The target was YunG, from Bradyrhizobium: MSFDPDDVHRALCRAWSLATASQWTASNPAAGQCNVTSLLIHELFGGELLKTPLPAGEHFYNRIGGKRYDFTASQFDAPIDYLDLPASRADAERGATRDELAELRAAFGKRSSRSEG

The starting binder was a nanobody of 121 residues: QVQLQESGGGLVQPGGSLRLSCAASGFTFSDYFVSWVRQAPGEGREWVSTINWDGSSAYYADSVEGRFTIARDNVKNTLYLLMDSLKSDDTAVYYCARGDFRGGGGIPAYWGQGTQVTVSS

Backbone model:
Amino acid sequence: MSFDPDDVHRALCRAWSLATASQWTASNPAAGQCNVTSLLIHELFGGELLKTPLPAGEHFYNRIGGKRYDFTASQFDAPIDYLDLPASRADAERGATRDELAELRAAFGKRSSRSEG
Amino acid sequence: QVQLQESGGGLVQPGGSLRLSCAASGFTFSDYFVSWVRQAPGEGREWVSTINWDGSSAYYADSVEGRFTIARDNVKNTLYLLMDSLKSDDTAVYYCARGDFRGGGGIPAYWGQGTQVTVSS
Repeated sequence: MSFDPDDVHRALCRAWSLATASQWTASNPAAGQCNVTSLLIHELFGGELLKTPLPAGEHFYNRIGGKRYDFTASQFDAPIDYLDLPASRADAERGATRDELAELRAAFGKRSSRSEG
Repeated sequence: QVQLQESGGGLVQPGGSLRLSCAASGFTFSDYFVSWVRQAPGEGREWVSTINWDGSSAYYADSVEGRFTIARDNVKNTLYLLMDSLKSDDTAVYYCARGDFRGGGGIPAYWGQGTQVTVSS
């Protein structure tokens, strides 16, 4: 799958589940998904991992081709302040289990491999 | 269960200083991000500062950076906010909040009841 942000976001929305983060709901499927999502996007498309502080801790997202992408921004009721601090894989991995990331990788692969005309 | 109790608020003149404390119990304090959030009358909650579990990283809102210092004592299970050069705009109820174990998105589920800080001449 080439990097098309709309296609990627659509595939992510269909891939997120309780198996990828326990905060998932049908009305807020991105809830709790920022760690596994940023790690998968970094794994698939490269670029940089970024973070910004929130009251709950650190929020993770990506920079790809010099542009910021926060695929889990829909979890928030209001805009957040993006400080674009550098993040490591280890930083993001603290908020994700191996099983959660593996589940997202598998589910995203199924959604992103479909071809429709 | 999880409890957070703020103290140290009060009335202070502009340019003054205060130290807020938040006593934590009912969880392993040294495993969590913890934060200060404030709310002025008639306004929404405003993030002030966040510190990680061992205190090695601290983050501040632009409005308080250089004036406020967040600190934690993992032996006493206490979070602090050291406030210097206070301004009238700092008048608010200050809340302590526990983040998630690993951090991440979402709103903290555990908050204290708040302590009032009033900066008035």

Let's begin with the site, numbering each chain sequentially rather than by an antibody scheme. Its centre was the target stretch from P53 to E58. Binder residues S35, V37, W47 and P108 surrounded the target's P55, while the binder's S35, T50, D100 and G104 hydrogen bonded to the backbone of that stretch. To one side, binder W53 and R102 rested on target R94 and G95.

Every structure here was computed, and every effect comes from rating a predicted interface, with nothing measured. Each variant was made from the best design so far, which I'll call the parent sequence.

## Variant 1: Y59F/G105Q

With Y59F/G105Q, the binder was predicted to bind far less strongly. Its Y59, in CDR2, had hydrogen bonded to target K51 and E58 while lying against P53 and L85. Phenylalanine keeps the ring but lacks the hydroxyl for those bonds, and glutamine adds bulk where CDR3 skimmed the target. Either could have mattered, but no reliable pose emerged to show us. The parent sequence stayed.

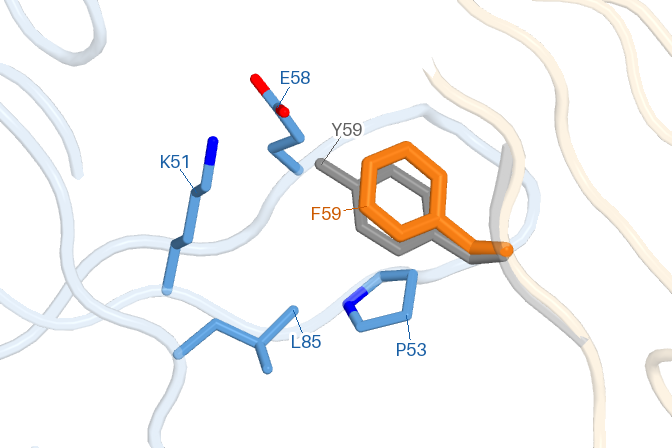
Y59F laid onto the earlier pose, with the old side chain gray, the new one orange, and target K51, P53, E58 and L85 blue. These views use one predicted model apiece and draw its polar contacts as dashes; only those that persist from model to model count as bonds in the text.

## Variant 2: Y59M/G105M

For Y59M/G105M, the prediction was severely impaired binding, again without a trustworthy pose. Methionine is flexible and hydrophobic, but offers neither tyrosine's hydroxyl nor glycine's compactness. Because the same two binder positions changed together, we still couldn't separate their effects.

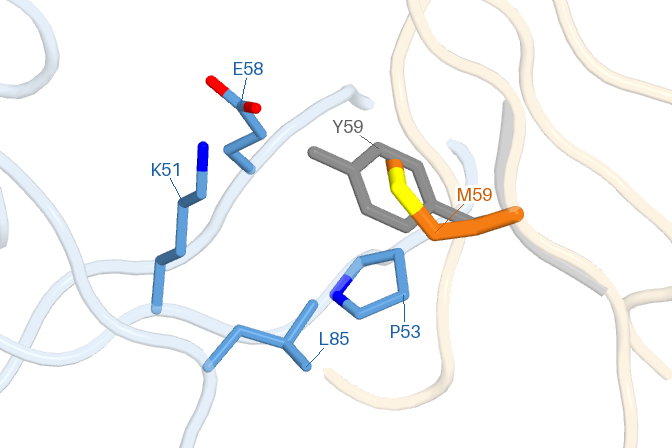
Y59M laid onto the earlier pose, with target K51, P53, E58 and L85.

## Variant 3: R102K

R102K made the modelled binder stickier toward the target. The arginine in CDR3 had packed against target G95, whereas lysine only grazed R94 and G95, so the contacts don't explain the gain. Perhaps a smaller cationic group was easier to accommodate beside the target's positive R94. This became the parent sequence.

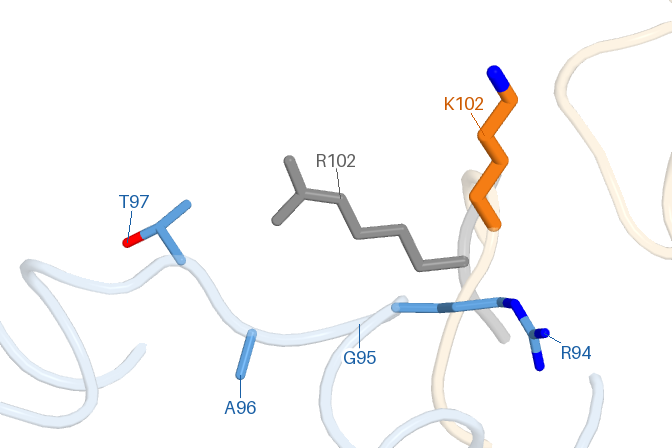
R102K with target R94, G95, A96 and T97.

## Variant 4: G103A

Next came G103A, which neither helped nor hurt predicted binding. The binder's glycine had brushed target A56, E58 and G95, and alanine just reached Q75. A methyl group was apparently tolerated here without finding anything useful to do, and it wasn't kept.

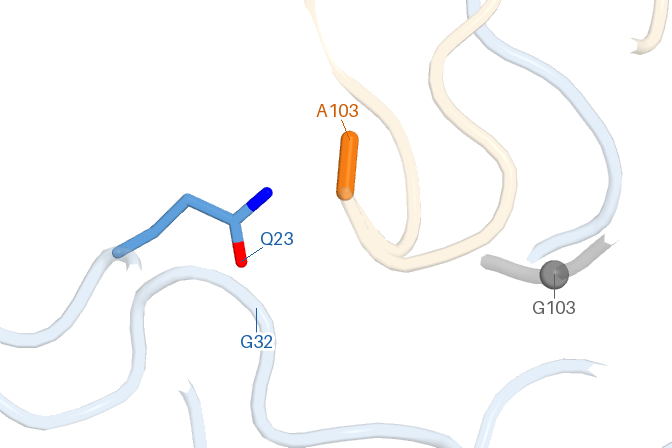
G103A with target Q23 and G32, the old binder laid onto the new pose.

## Variant 5: S35I/G106Y

The S35I/G106Y form was predicted to grip far less tightly, and could not be placed with confidence. Binder S35 had both touched target P55 and hydrogen bonded to its backbone, a bond isoleucine's side chain cannot make. Tyrosine, meanwhile, may have crowded the spot where binder G106 passed target A56 and F76. The pair was dropped.

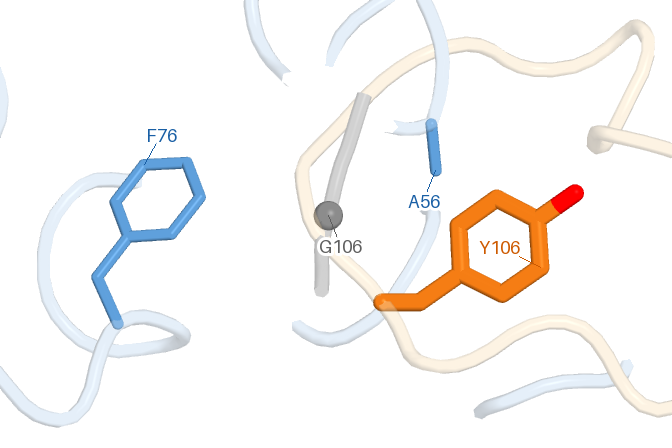
G106Y with target A56 and F76.

## Variant 6: F33D/K102F/P108N

Edited to F33D/K102F/P108N, the binder was expected to bind less strongly. Its F33 had covered target G57 and E58, and aspartate now put a negative charge beside that glutamate. Binder F102 did pack against target R94, but N108 kept only a trace of proline's contact with target P55 and A56.

The pose shifted. Binder D31 gained a backbone hydrogen bond to target R94, while S35 and T50 lost theirs to the central stretch. Charge repulsion and looser packing around P55 are both plausible causes, and none of these substitutions was retained.

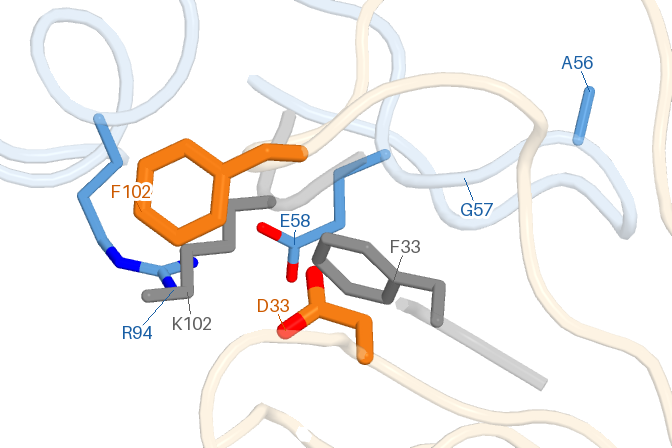
F33D and K102F with target A56, G57, E58 and R94.

## Variant 7: G104A

The computed result for G104A was impaired binding. In the parent sequence, this glycine lay lightly against target C34, N35, A56 and E58; alanine instead grazed Q75. Farther off, binder V37 lost its packing against target P55, and binder Y59 its hydrogen bond to target K51. One methyl group seems to have rearranged the loop enough to disturb distant contacts, so glycine stayed.

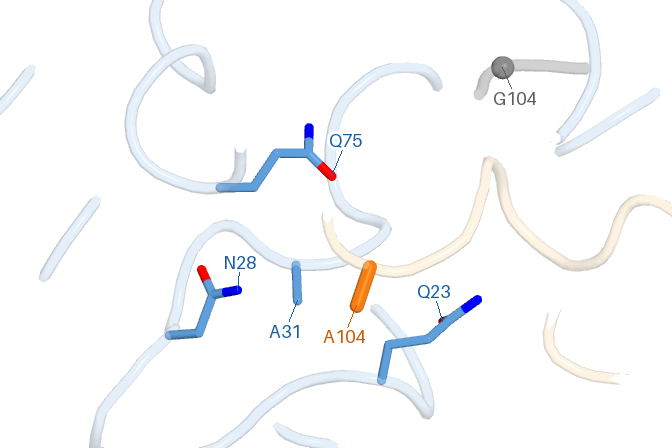
G104A with target Q23, N28, A31 and Q75, the old binder laid onto the new pose.

## Variant 8: S35D/G106R

Then came S35D/G106R, which badly hurt predicted binding and left no dependable pose. Aspartate would bring a charge into the largely hydrophobic surroundings of target P55, and arginine would need much more room than binder G106 had taken beside target A56 and F76. As with variant 5, these positions may need small residues, though neither was tested alone.

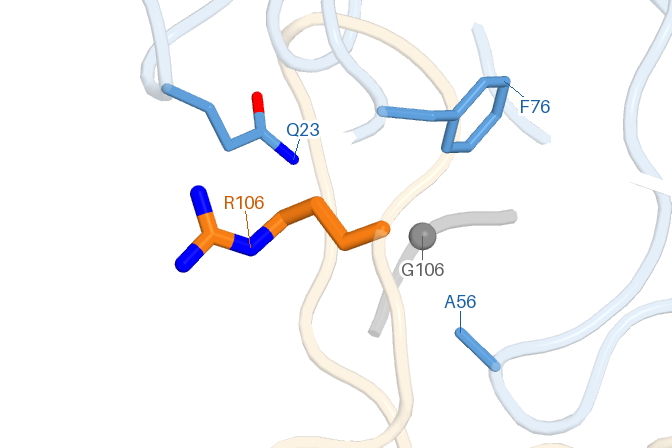
G106R laid onto the earlier pose, with target Q23, A56 and F76.

## Variant 9: T28K/P108V

The T28K/P108V form gripped more tightly in the prediction. Binder position 28, in CDR1, made no consistent target contact before or after. Valine at 108 lay against target P55 and A56 as proline had, a compact hydrophobic group on a hydrophobic patch. Those contacts don't tell us where the gain arose, but both substitutions joined R102K in the parent sequence.

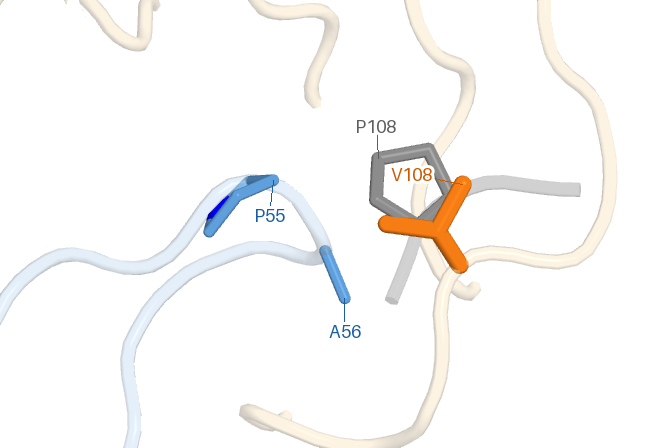
P108V with target P55 and A56.

## Variant 10: S35D/G104D/G105A

Given S35D/G104D/G105A, the binder was predicted to bind far less strongly, and it docked differently. Its residue 35 left target P55 for a salt bridge with R94. Binder D104, replacing a lightly touching glycine, hydrogen bonded to target Q33, C34, H59 and Q75. Binder G105 had by now formed a backbone hydrogen bond with target E58, but alanine lay against Q23 instead.

Notice that these attractive new contacts apparently couldn't make up for the original arrangement. The parent sequence stood.

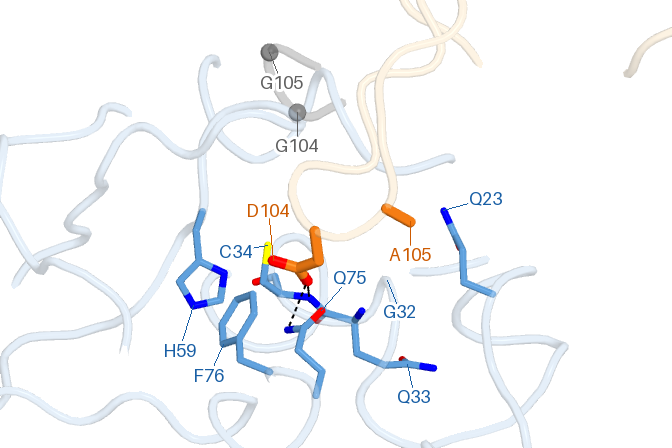
G104D and G105A with target Q23, Q33, C34, H59 and Q75, the old binder laid onto the new pose.

## Variant 11: D100L

For D100L, the calculation gave greatly impaired binding. Binder D100 had hydrogen bonded to target Q23 and, backbone to backbone, to A56. Leucine found no lasting contact, and binder V108 also came away from target A56. This single substitution suggests that the aspartate's polar interactions helped hold CDR3 in place, and D100 was retained.

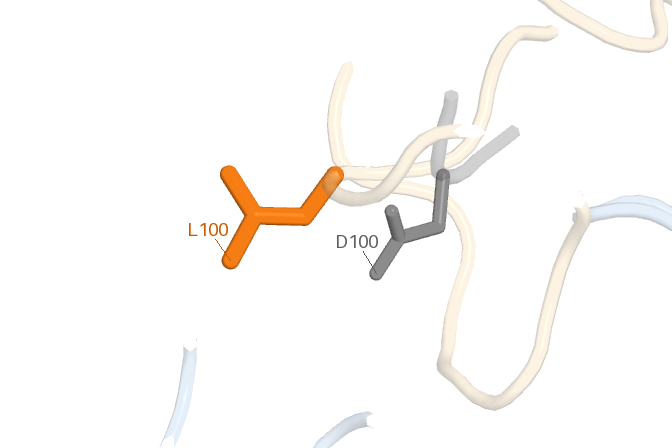
D100L, the old binder laid onto the new pose, with no target residue close enough to draw.

## Variant 12: F33A/F101K/V108P

F33A/F101K/V108P rendered the binder stickier in the model. Its F101 had lacked a steady partner, but lysine hydrogen bonded to the backbone of target G32 and G95, as suits an amino group meeting carbonyl oxygens. Binder A33 gave up most of the ring's contact with target G57 and E58, and the restored P108 still covered target P55 and A56.

Elsewhere, binder D31 gained a backbone hydrogen bond to target R94, and binder S35 and W47 both engaged target L54. The lysine is a tempting explanation, but it was never isolated. All three substitutions went into the parent sequence.

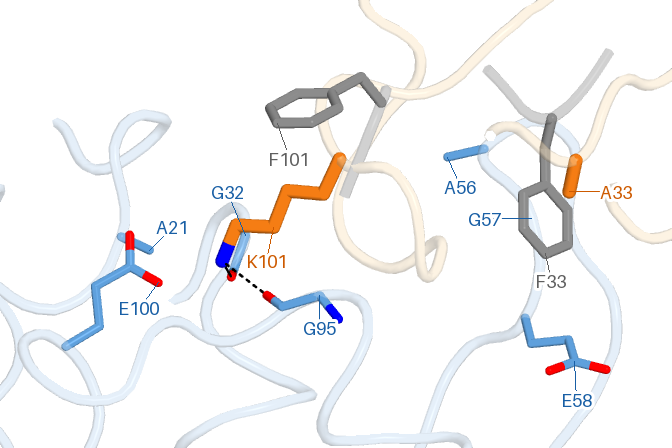
F101K and F33A with target G32, G57, E58 and G95.

## Variant 13: G99L/G105S

G99L/G105S was evaluated next, and it sharply hurt computed binding. Binder G99 had sat at the edge of target A56, and G105 had paired its backbone with that of target E58. With no reliable pose, we can only infer that side chains obstructed this close approach or changed the loop's shape. Both glycines stayed.

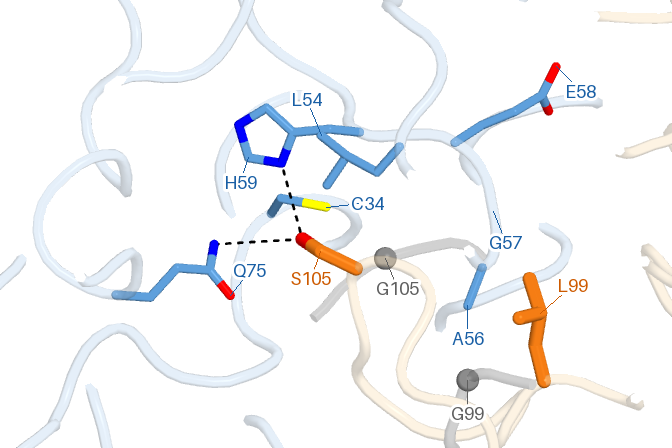
G105S and G99L with target A56, G57, E58 and H59.

## Variant 14: N52D/A97M

The N52D/A97M form was expected to grip less tightly. Binder N52 had made no regular contact, whereas aspartate sat near the like charge of target E58. Methionine pressed against target P55, which binder A97 had scarcely reached, but binder S35 lost its own packing there and its bond to target L54. The bond from binder D31 to target R94 went too.

New contacts with target Q23 and E58 evidently didn't compensate. Repulsion, crowding or both may explain the result, and the pair was discarded.

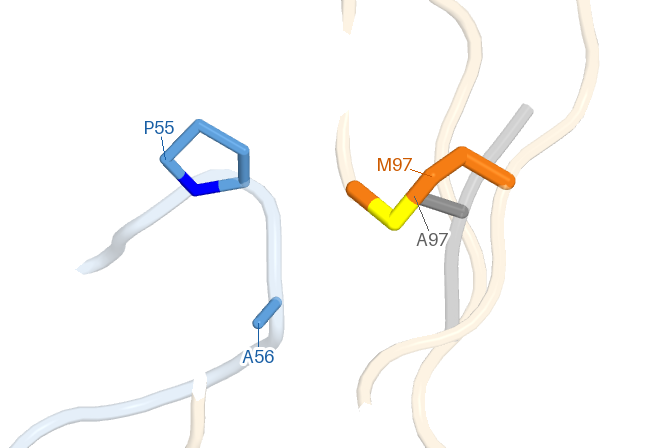
A97M with target P55 and A56.

## Variant 15: N52R/I107V

With N52R/I107V, the binder was predicted to bind about as strongly as before. Arginine formed salt bridges with target E58 and D91, but also approached the positive K51. Valine kept isoleucine's backbone bond to target Q23 and its contact with F76, while losing Q75. Binder G103 added a backbone bond to target E58. Gains and losses may have cancelled, and the parent sequence was unchanged.

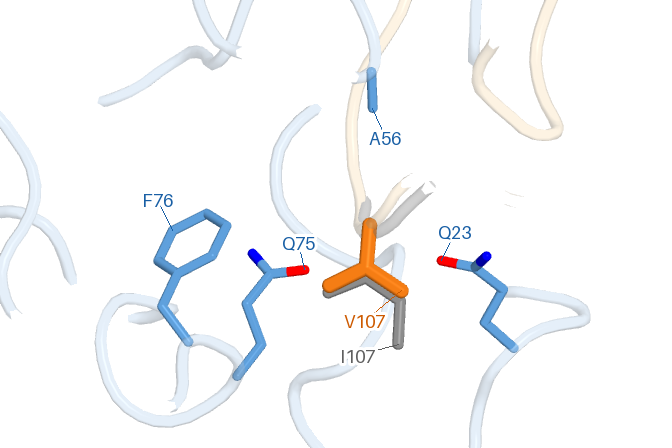
I107V with target Q23, A56, Q75 and F76.

## Variant 16: W53Y/K102Y

The prediction for W53Y/K102Y was heavily impaired binding, with no credible pose. Binder W53 had lain against target R94, which binder K102 only brushed. Tyrosine offers that arginine a smaller aromatic face than tryptophan, and a ring at 102 may have competed for nearby space. We can't divide the blame, and neither was kept.

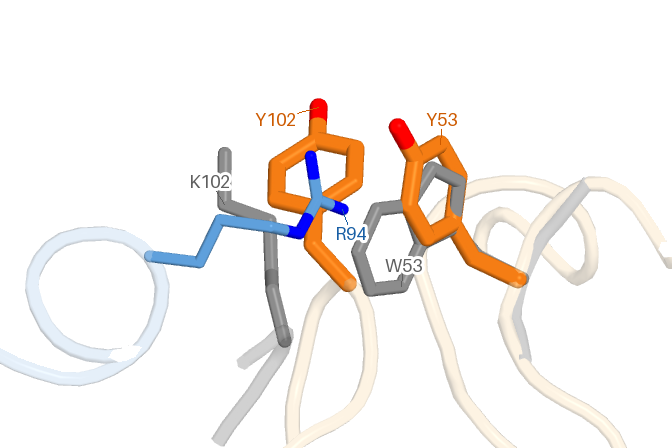
K102Y and W53Y laid onto the earlier pose, with target R94.

## The resulting design

The best design was variant 12, predicted to bind far better than the start. It carried T28K/F33A/F101K/R102K, with position 108 back at proline.

Here is its sequence: QVQLQESGGGLVQPGGSLRLSCAASGFKFSDYAVSWVRQAPGEGREWVSTINWDGSSAYYADSVEGRFTIARDNVKNTLYLLMDSLKSDDTAVYYCARGDKKGGGGIPAYWGQGTQVTVSS

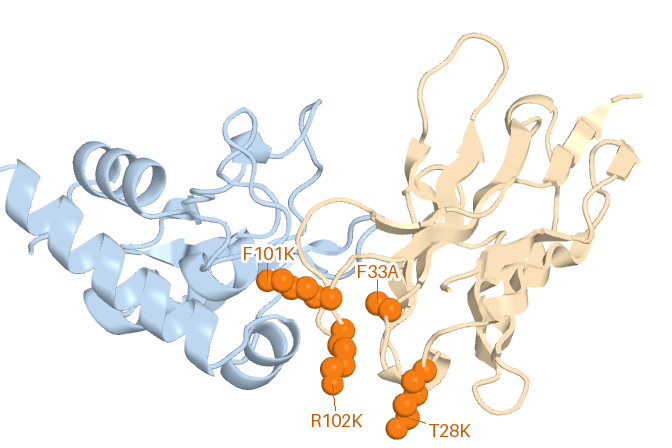
The whole final complex, with the target pale blue, the binder pale orange, and side chains that differ from the start as orange spheres.

So what does this target want? The predictions favor a snug, uncharged pocket around its P55, built from the binder's small polar S35, hydrophobic V37 and W47, and proline or valine at 108. Around that pocket, the best design kept binder T50 bonded to the backbone of target L54, the ring and hydroxyl of Y59 against target P53, L85 and E58, and the broad face of W53 on target R94.

In CDR3, they favor aspartate at 100 near target S22 and Q23, lysine over arginine at 102, and glycine at 104, with a branched hydrophobic residue at 107 against target F76. Lysine at 101, reaching the target backbone, and alanine at 33 were favored as part of a group. Glycines at 99, 105 and 106 also look worth preserving, although they were only changed alongside other positions.

Finally, the predictions argue against leucine at binder position 100 and, less directly, against acidic residues at 33 or 52 beside target E58, aromatic rings at 102, and added bulk or charge around target P55.